Side-chain preferences of an antibody Fv designed against human PPT2

The target is the human lysosomal thioesterase PPT2: SYKPVIVVHGLFDSSYSFRHLLEYINETHPGTVVTVLDLFDGRESLRPLWEQVQGFREAVVPIMAKAPQGVHLICYSQGGLVCRALLSVMDDHNVDSFISLSSPQMGQYGDTDYLKWLFPTSMRSNLYRICYSPWGQEFSICNYWHDPHHDDLYLNASSFLALINGERDHPNATVWRKNFLRVGHLVLIGGPDDGVITPWQSSFFGFYDANETVLEMEEQLVYLRDSFGLKTLLARGAIVRCPMAGISHTAWHSNRTLYETCIEPWLS

The starting design is an antibody Fv: VH: QVQLVQSGAEVKKPGSSVKVSCKASGGTFSNYAISWVRQAPGQGLEYLGYIIPEYGTASYNEKFKGRVTITADKSTSTAYMELSSLRSEDTAVYYCARGSKWFDSTPYYMDVWGQGTMVTVSS VL: DVVMTQSPLSLPVTLGQPASISCRSSQSLVHSDGNTYLYWFQQRPGQSPRRLIYKVSNRDSGVPDRFSGSGSGTDFTLKISRVEAEDVGVYYCMQGTYWPPTFGQGTKLEIK

In silico complex, binder last:
């Protein structure tokens, strides 16, 4: 039989968004127990990411306990950051495949309608003034805002991303790295036509330098220092990169070719 | 200095399929986008899709989805494009081209082109 | 798909005189990352295409400086300051901002 699959949704999202993904899993892996976690839906997805991590942690514990052979995570967009933090804080997780579906793993530096709705006069060039304040850090989208032109503010103010990346010293860094390294495979999915994740290479742990030139994962300090285990995972052959063109941000979980190419092989 | 060498010209009947090869030599292959473009006689250029041989991930122009299959063999540094259910309007020169690295924002950066493969579809 | 429209489709030019080719897109080519992925290709008679210009105005290595690109948004131009005999061929613009990449119809440059 197949390992259970846990699905974690993104910003302003709900379980209904994954109906096509569920259909694909049922067709190729009949009998698989799939749970789409129905927490922090809609506007609740703006709550601080550490709050969301705690809630999702409570929800996944009984599912993992019933599946001693392991589980898989499919985590979409903002949900991929929630999942990575879960894997760091849980010393007893049994995740085999962590499938990151177009998630801003190294952060976001792009204008979105939701940012303009929340902060109407903002642009990516000035949003650091809001996001790198204690008030701004109460919104999930600011928890992974990463302005490459204000890296000092990011490193000091980020309550979430700088910590889970090991970019700021904290007492749990060694334990979080050890926990994250328990994952069997890290499957990174994204592409140049996403239209929301900026840069789209953030889904592959790439990000801008100060000149807005994208550096790939292997060029990032967090990789070179192995801050949370990326270098170890790559050396182990545990990182799978699955880029695909022509898929917009809202279509990753409803594209059959993407599912068959990038997701299906990892749902043992 | 990378060079792309394609397979020879082909004549096909309607309803059949064709598979064109593109062999890279003298340079890196696996982490670059390998694109396929066609040009009907006296006409312009039309993009078919690309593959990233390192990951085996192919992306297709929707116009050709279901008829085109793009694959690669890393061990031989060769990419393939197969077009099925051929029609007379598929008569064209088919080019492969090396794009940019998969990680660049525009994999369509086709700086090295093969010599082209003429495919003629006639009954 | 983004439609790319070139003008003129045929361009007879006297040797040593300037040439200008226009390319218009059906929508803005400014990507969410702020870049504009507009390219120009040259196809000499009997040859494969060759890239000349990437991201609107950047010349490829080995492309003579008489070639220049300009434009923004939906309107782009390729200029040749002094046409030489070797410039004969068909010129294509291409957009890479939106999947799939699409080409203009081509502009055939001839010496009159």
């Amino acid at each position: 039989s197949y390992k259970p699959v846990i699905v974690v949704h993104g910003l302003f999202d709900s379980s209904y968004s994954f109906r096509h993904l569920l259909e694909y899993i049922n067709e190729t892996h009949p009998g698989t127990v799939v749970t789409v976690l129905d927490l922090f839906d809609g506007r609740e997805s703006l709550r601080p990411l550490w709050e969301q991590v705690q809630g999702f942690r409570e929800a996944v514990v009984p599912i993992m306990a019933k599946a001693p052979q392991g589980v898989h995570l499919i985590c979409y967009s903002q949900g991929g950051l929630v999942c990575r933090a879960l894997l760091s804080v849980m010393d007893d997780h049994n995740v085999d495949s962590f499938i990151s579906l177009s998630s801003p793993q190294m952060g976001q530096y792009g204008d979105t309608d939701y940012l303009k709705w929340l902060f109407p006069t903002s642009m990516r060039s000035n949003l650091y003034r809001i996001c790198y304040s204690p008030w701004g850090q109460e919104f999930s989208i600011c928890n992974y805002w990463h302005d490459p032109h204000h890296d000092d503010l990011y490193l000091n103010a980020s309550s979430f991303l700088a910590l889970i990346n090991g970019e700021r010293d904290h007492p749990n860094a060694t334990v979080w790295r050890k926990n994250f390294l328990r994952v069997g495979h890290l499957v990174l999915i994204g592409g140049p036509d996403d239209g929301v994740i900026t840069p789209w290479q953030s889904s592959f742990f790439g990000f801008y330098d100060a000149n807005e030139t994208v550096l790939e994962m292997e060029e990032q300090l967090v990789y070179l220092r192995d801050s949370f285990g990326l270098k170890t995972l790559l050396a182990r052959g545990a990182i799978v990169r699955c880029p695909m063109a022509g898929i917009s941000h809202t279509a990753w979980h409803s594209n059959r070719t993407l599912y068959e190419t990038c997701i299906e092989p990892w749902l043992s | 200095q990378v060079q792309l060498v394609q397979s020879g010209a082909e004549v096909k009947k309607p309803g059949s399929s064709v598979k064109v090869s593109c062999k890279a030599s003298g340079g890196t292959f696996s982490n670059y986008a390998i694109s396929w473009v066609r040009q009907a006689p006296g006409q312009g250029l039309e993009y078919l899709g690309y593959i990233i041989p390192e990951y085996g991930t192919a992306s297709y122009n929707e116009k050709f989805k279901g008829r085109v299959t793009i694959t690669a063999d890393k061990s031989t540094s060769t990419a393939y494009m197969e077009l099925s259910s051929l029609r007379s309007e598929d008569t064209a020169v088919y080019y492969c081209a090396r794009g940019s690295k998969w990680f660049d924002s525009t994999p369509y950066y086709m700086d090295v082109w093969g010599q082209g493969t003429m495919v003629t579809v006639s009954s | 798909d983004v439609v790319m429209t070139q003008s003129p489709l045929s361009l007879p030019v006297t040797l040593g005189q300037p040439a200008s080719i226009s390319c218009r897109s059906s929508q803005s080519l400014v990507h969410s990352d702020g870049n504009t992925y507009l390219y120009w290709f040259q196809q000499r008679p009997g040859q494969s295409p060759r890239r000349l210009i990437y991201k609107v105005s950047n010349r490829d290595s080995g492309v003579p400086d008489r070639f220049s690109g300009s434009g923004s948004g939906t309107d782009f131009t390729l200029k040749i300051s002094r046409v030489e005999a070797e410039d004969v061929g068909v010129y294509y613009c291409m957009q890479g901002t939106y999947w799939p990449p699409t080409f203009g119809q081509g502009t055939k440059l001839e010496i009159k």

Residues are numbered sequentially along each chain, not by an antibody scheme. Every structure here is computed, and every binding outcome is inferred from those structures rather than measured.

The starting design covers two adjoining parts of the target. Heavy-chain CDR-H2 lies along target Arg241 to Ala245, where a strand runs into a loop and offers backbone groups for hydrogen bonding. In heavy-chain CDR-H3, Trp102 rests against target Trp200, Phe204, Arg241 and Pro243, while Phe103 meets target Gln201 and Val214 to Glu216. Light-chain Trp99 touches target Asp193, Ala245 and Gly246.

1. The first round puts asparagine in place of heavy-chain Ser59 and leucine in place of heavy-chain Thr106. The serine touches target Ala245 and hydrogen-bonds to its backbone; the threonine, in CDR-H3, has no lasting contact. Given these mutations, binding is expected to diminish, so the starting design remains the incumbent, the best so far. Asn59 keeps the bond but not the packing, Leu106 reaches target Pro192, and heavy-chain Tyr55 loses its hydrogen bond to target Arg241. Neither mutation can be blamed individually.

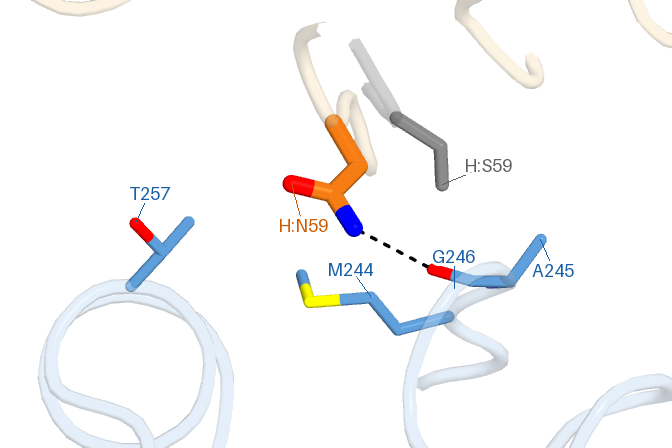
Asparagine (orange, new) in place of heavy-chain Ser59 (gray, old), with target Met244, Ala245, Gly246 and Thr257 in blue. Here and below, any dashes link polar atoms that lie close in one sampled model; the text goes by what most predictions agree on, which may be fewer bonds.

2. Tyrosine goes in place of heavy-chain Gly27, a CDR-H1 residue clear of the target. This variant is predicted to be a far weaker binder than the incumbent. Tyr27 also makes no steady contact, and the small shifts elsewhere do not explain so large a loss. The loop may depend on backbone conformations that glycine adopts easily.

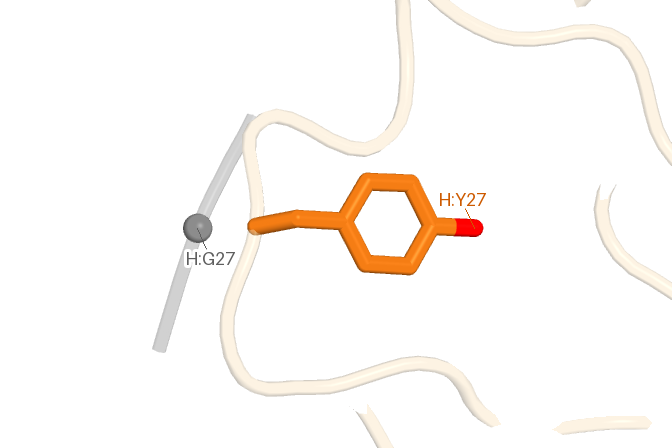
Tyrosine in place of heavy-chain Gly27, with no target residue near enough to draw.

3. Histidine is tried in place of heavy-chain Ser59, the partner of target Ala245. In the model, this makes the Fv a looser binder than the incumbent. His59 keeps the backbone bond and leans on target Met244 and Gly246, but light-chain Trp99 loses touch with Ala245, and heavy-chain Tyr55 again loses its hydrogen bond. The ring may crowd its neighbours, offsetting its added contacts.

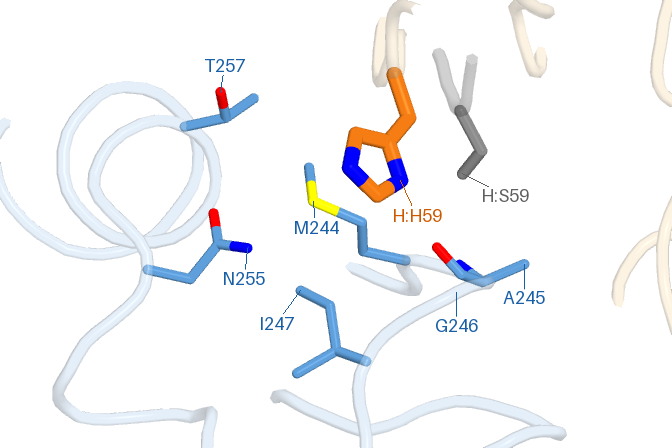
Histidine in place of heavy-chain Ser59, beside target Met244 to Ile247.

4. This round combines valine in place of heavy-chain Thr57 with asparagine in place of heavy-chain Ser59. The threonine lies against target Cys242 and Pro243 and bonds to the Pro243 backbone, as the serine does to that of Ala245. With both mutations, the Fv is predicted to bind far worse. No reliable binding arrangement emerges, so new contacts cannot be assigned. Valine has threonine's shape without its hydroxyl, which makes the backbone bond a plausible but unisolated factor.

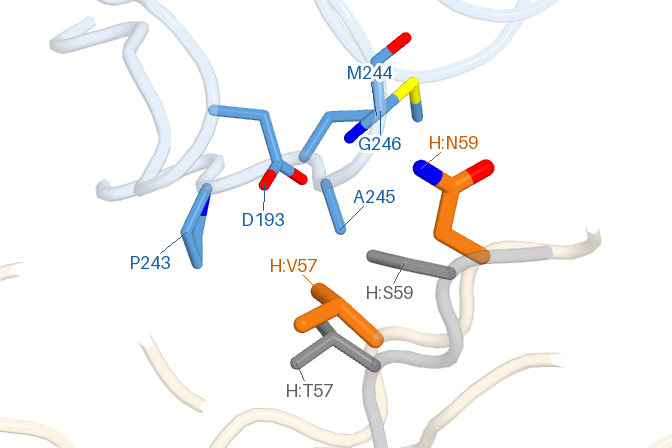
Valine and asparagine in place of heavy-chain Thr57 and Ser59, with the old binder overlaid on the new pose near target Asp193 and Pro243 to Gly246.

5. The heavy chain takes asparagine in place of Ser59, arginine in place of Ser100 and serine in place of Lys101. Ser59 holds target Ala245, whereas the two CDR-H3 residues have no steady partner. Against the target, the variant performs far worse than the incumbent in prediction. Its placement is too uncertain for contacts to explain the result, although mutations just before heavy-chain Trp102 could disturb the loop that presents it.

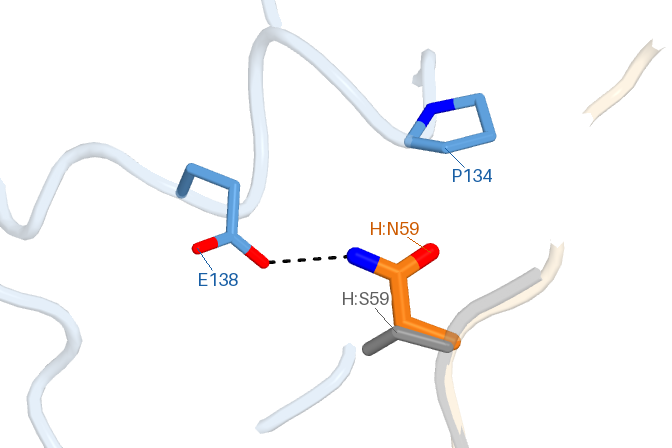
Asparagine in place of heavy-chain Ser59, with the old binder overlaid on the new pose near target Pro134 and Glu138.

6. Asparagine in place of heavy-chain Ser59 now accompanies tyrosine in place of Ala33 (CDR-H1) and phenylalanine in place of Met110 (CDR-H3). Of the old residues, only the serine steadily touches the target, at Ala245. As a result of these mutations, predicted affinity is gained, and all three are carried forward. Tyr33 settles against Ala245, Asn59 keeps the backbone bond, and heavy-chain Tyr50 also bonds to that backbone. Phe110 stays off the target. Fuller enclosure of Ala245 may help, but no mutation earns sole credit. The heavy-chain Tyr55 hydrogen bond disappears here too, so it seems dispensable.

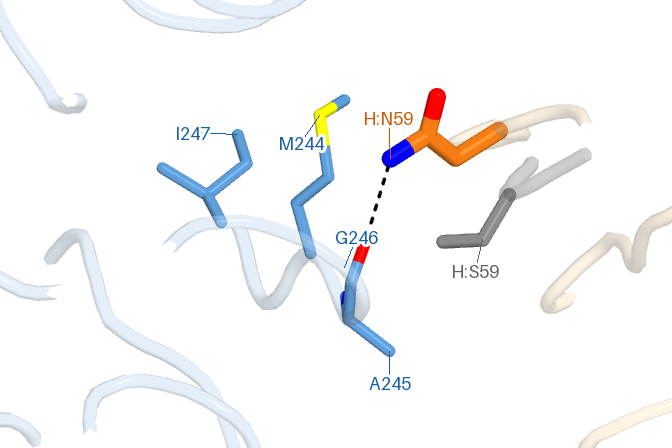
Asparagine in place of heavy-chain Ser59, beside target Met244 to Ile247.

7. The heavy chain receives serine in place of Asn31 (CDR-H1), alanine in place of Tyr33 and methionine in place of Phe110. Only the tyrosine has a steady contact, with target Ala245. Given these mutations, the model expects greatly diminished binding. Ala33 does not reach the target, and heavy-chain Ile52 and Thr57 lose their packing against target Pro243 and Met244, respectively. This suggests that Tyr33, Phe110 or both matter, although Ser31 may share the blame.

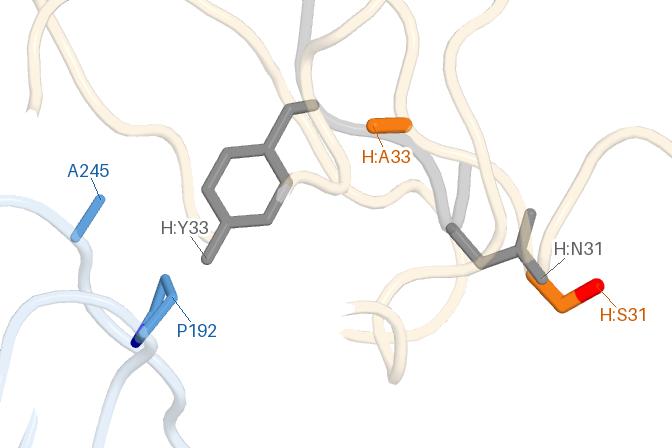
Alanine and serine in place of heavy-chain Tyr33 and Asn31, with target Pro192 and Ala245.

8. In heavy-chain CDR-H3, arginine goes in place of Lys101 and alanine in place of Tyr109, neither of which holds the target steadily. The variant is predicted to be a stronger binder than the incumbent and succeeds it. Arg101 forms a salt bridge with target Glu216, Ala109 makes no contact, and light-chain Ser32 comes against target Gly195. Arginine's longer reach and broad guanidinium group plausibly suit this carboxylate better than lysine does, though removing the tyrosine may also contribute.

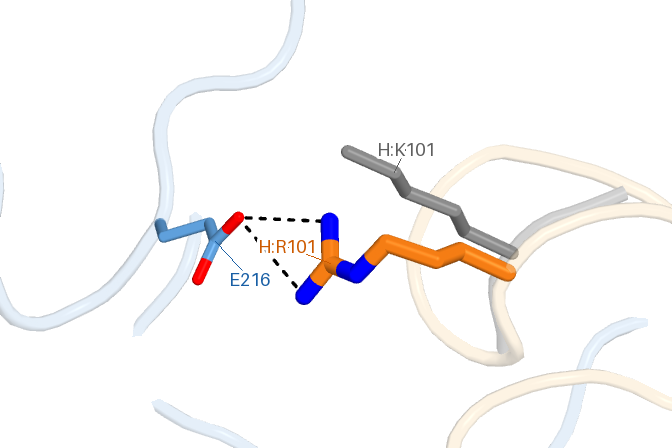
Arginine in place of heavy-chain Lys101, with target Glu216.

9. Isoleucine is tried in place of heavy-chain Val112, which sits off the target at the end of CDR-H3. The mutation makes modelled binding neither tighter nor looser, and the incumbent stays. Ile112 is likewise out of contact, so its extra carbon is presumably easy to accommodate.

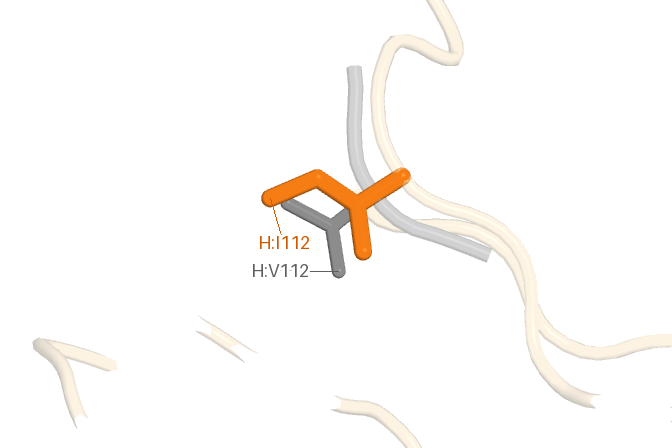
Isoleucine in place of heavy-chain Val112, with no target residue close enough to show.

10. This round puts tryptophan in place of heavy-chain Thr57 and isoleucine in place of heavy-chain Ser105. The threonine bonds to the target Pro243 backbone and touches Pro243, Met244 and Thr261; the serine, in CDR-H3, only grazes target Pro192 and Trp200. With these in place, the Fv is expected to bind far worse. Trp57 bonds to the target Arg241 backbone instead, and Ile105 brushes target Val214. Heavy-chain Trp102 loses contact with Arg241, and light-chain His31 loses its bond to Pro192. The bulky indole may shift the whole Fv, but its effect is not isolated.

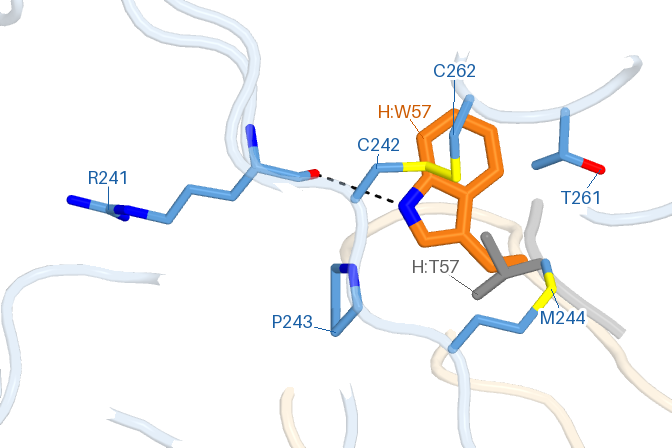
Tryptophan in place of heavy-chain Thr57, among target Arg241 to Met244, Thr261 and Cys262.

11. Isoleucine in place of the noncontacting heavy-chain Val112 is paired with arginine in place of light-chain His31, a CDR-L1 residue bonded to the target Pro192 backbone. Against the target, the variant is computed to perform slightly better than the incumbent, and both mutations are kept. Arg31 preserves the bond and adds a salt bridge to target Asp193, while light-chain Ser32 gains hydrogen bonds to target Asp111 and Thr198. Since Ile112 alone is neutral in round 9, the arginine probably supplies the small gain.

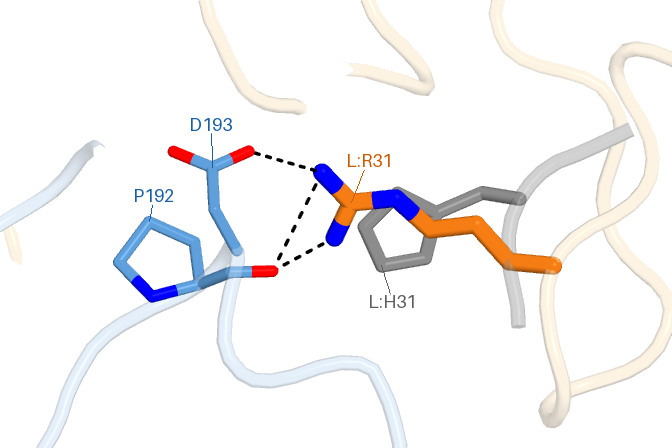
Arginine in place of light-chain His31, with target Pro192 and Asp193.

12. Leucine goes in place of heavy-chain Tyr55, which lies against target Arg241 and Pro243. As a result, predicted affinity is lost. Leu55 touches only Pro243. Heavy-chain Tyr33 and Ile52 lose their packing, and heavy-chain Thr57 its backbone bond, although new contacts form with target Met244, Thr257 and Thr261. The flat aromatic ring probably helps seat CDR-H2 along the strand in a way the shorter, branched leucine cannot.

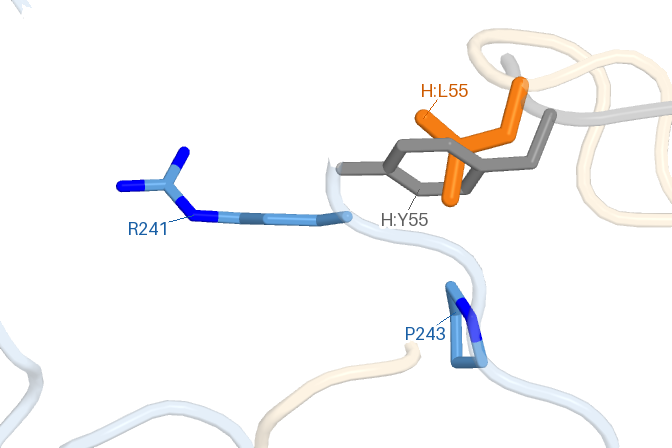
Leucine in place of heavy-chain Tyr55, with target Arg241 and Pro243.

13. Leucine in place of heavy-chain Tyr55 is joined by phenylalanine in place of heavy-chain Tyr50. Tyr55 covers target Arg241 and Pro243, while Tyr50, also in CDR-H2, touches target Ala245 and bonds to its backbone. Given both mutations, expected binding is greatly diminished. The losses of round 12 recur, and Phe50 retains the packing but cannot make the bond. The steeper decline suggests that the Tyr50 hydroxyl matters, at least alongside Leu55.

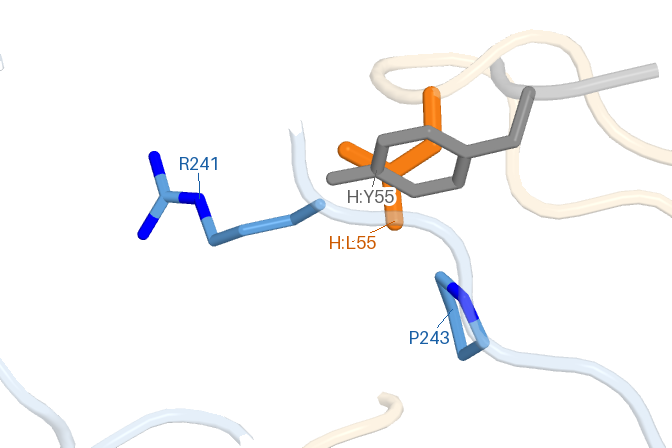
Leucine in place of heavy-chain Tyr55, beside target Arg241 and Pro243.

14. In heavy-chain CDR-H3, threonine goes in place of Gly99 and leucine in place of Thr106, both without lasting target contact. The variant is predicted to bind about as well as the incumbent, which is retained. Neither new residue engages the target, and the unchanged interface probably accounts for the result.

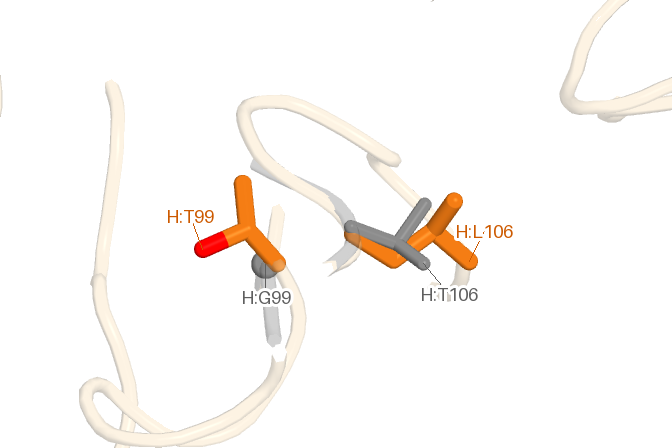
Threonine and leucine in place of heavy-chain Gly99 and Thr106, with no target residue within drawing range.

The best design overall comes from round 11: VH: QVQLVQSGAEVKKPGSSVKVSCKASGGTFSNYYISWVRQAPGQGLEYLGYIIPEYGTANYNEKFKGRVTITADKSTSTAYMELSSLRSEDTAVYYCARGSRWFDSTPYAFDIWGQGTMVTVSS VL: DVVMTQSPLSLPVTLGQPASISCRSSQSLVRSDGNTYLYWFQQRPGQSPRRLIYKVSNRDSGVPDRFSGSGSGTDFTLKISRVEAEDVGVYYCMQGTYWPPTFGQGTKLEIK

It carries heavy-chain Tyr33, Asn59, Arg101, Ala109, Phe110 and Ile112, with light-chain Arg31. Its interface is confidently modelled, and it is predicted to bind far better than the starting design.

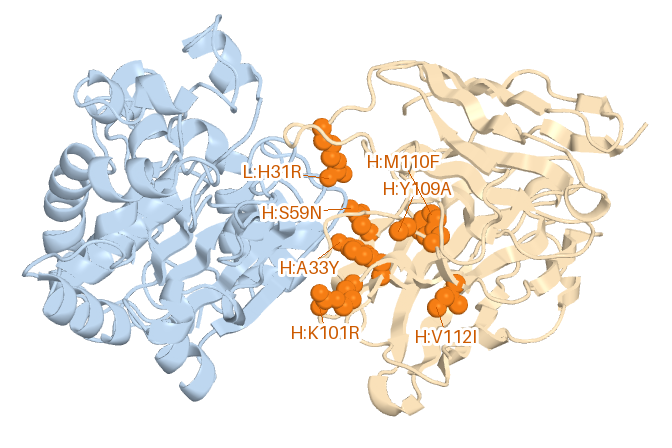
The final complex, with the target pale blue, the binder pale orange and side chains that differ from the start as orange spheres.

The predictions favor a binder that hydrogen-bonds to the target backbone at Pro243 and Ala245, using heavy-chain threonine at 57, tyrosine at 50 and a compact polar residue at 59. Heavy-chain tyrosines at 33 and 55, with Ile52, pack around this segment. Heavy-chain Trp102 and Phe103 supply aromatic packing nearby, although no round tests them. Arginine is favored at heavy-chain 101, facing target Glu216, and more modestly at light-chain 31, facing target Asp193. The predictions disfavor heavy-chain tyrosine at 27, leucine at 55 and histidine at 59. On the less direct evidence of combined mutations, they also disfavor removing the hydroxyl at heavy-chain 50 or 57, or placing a bulky ring at 57.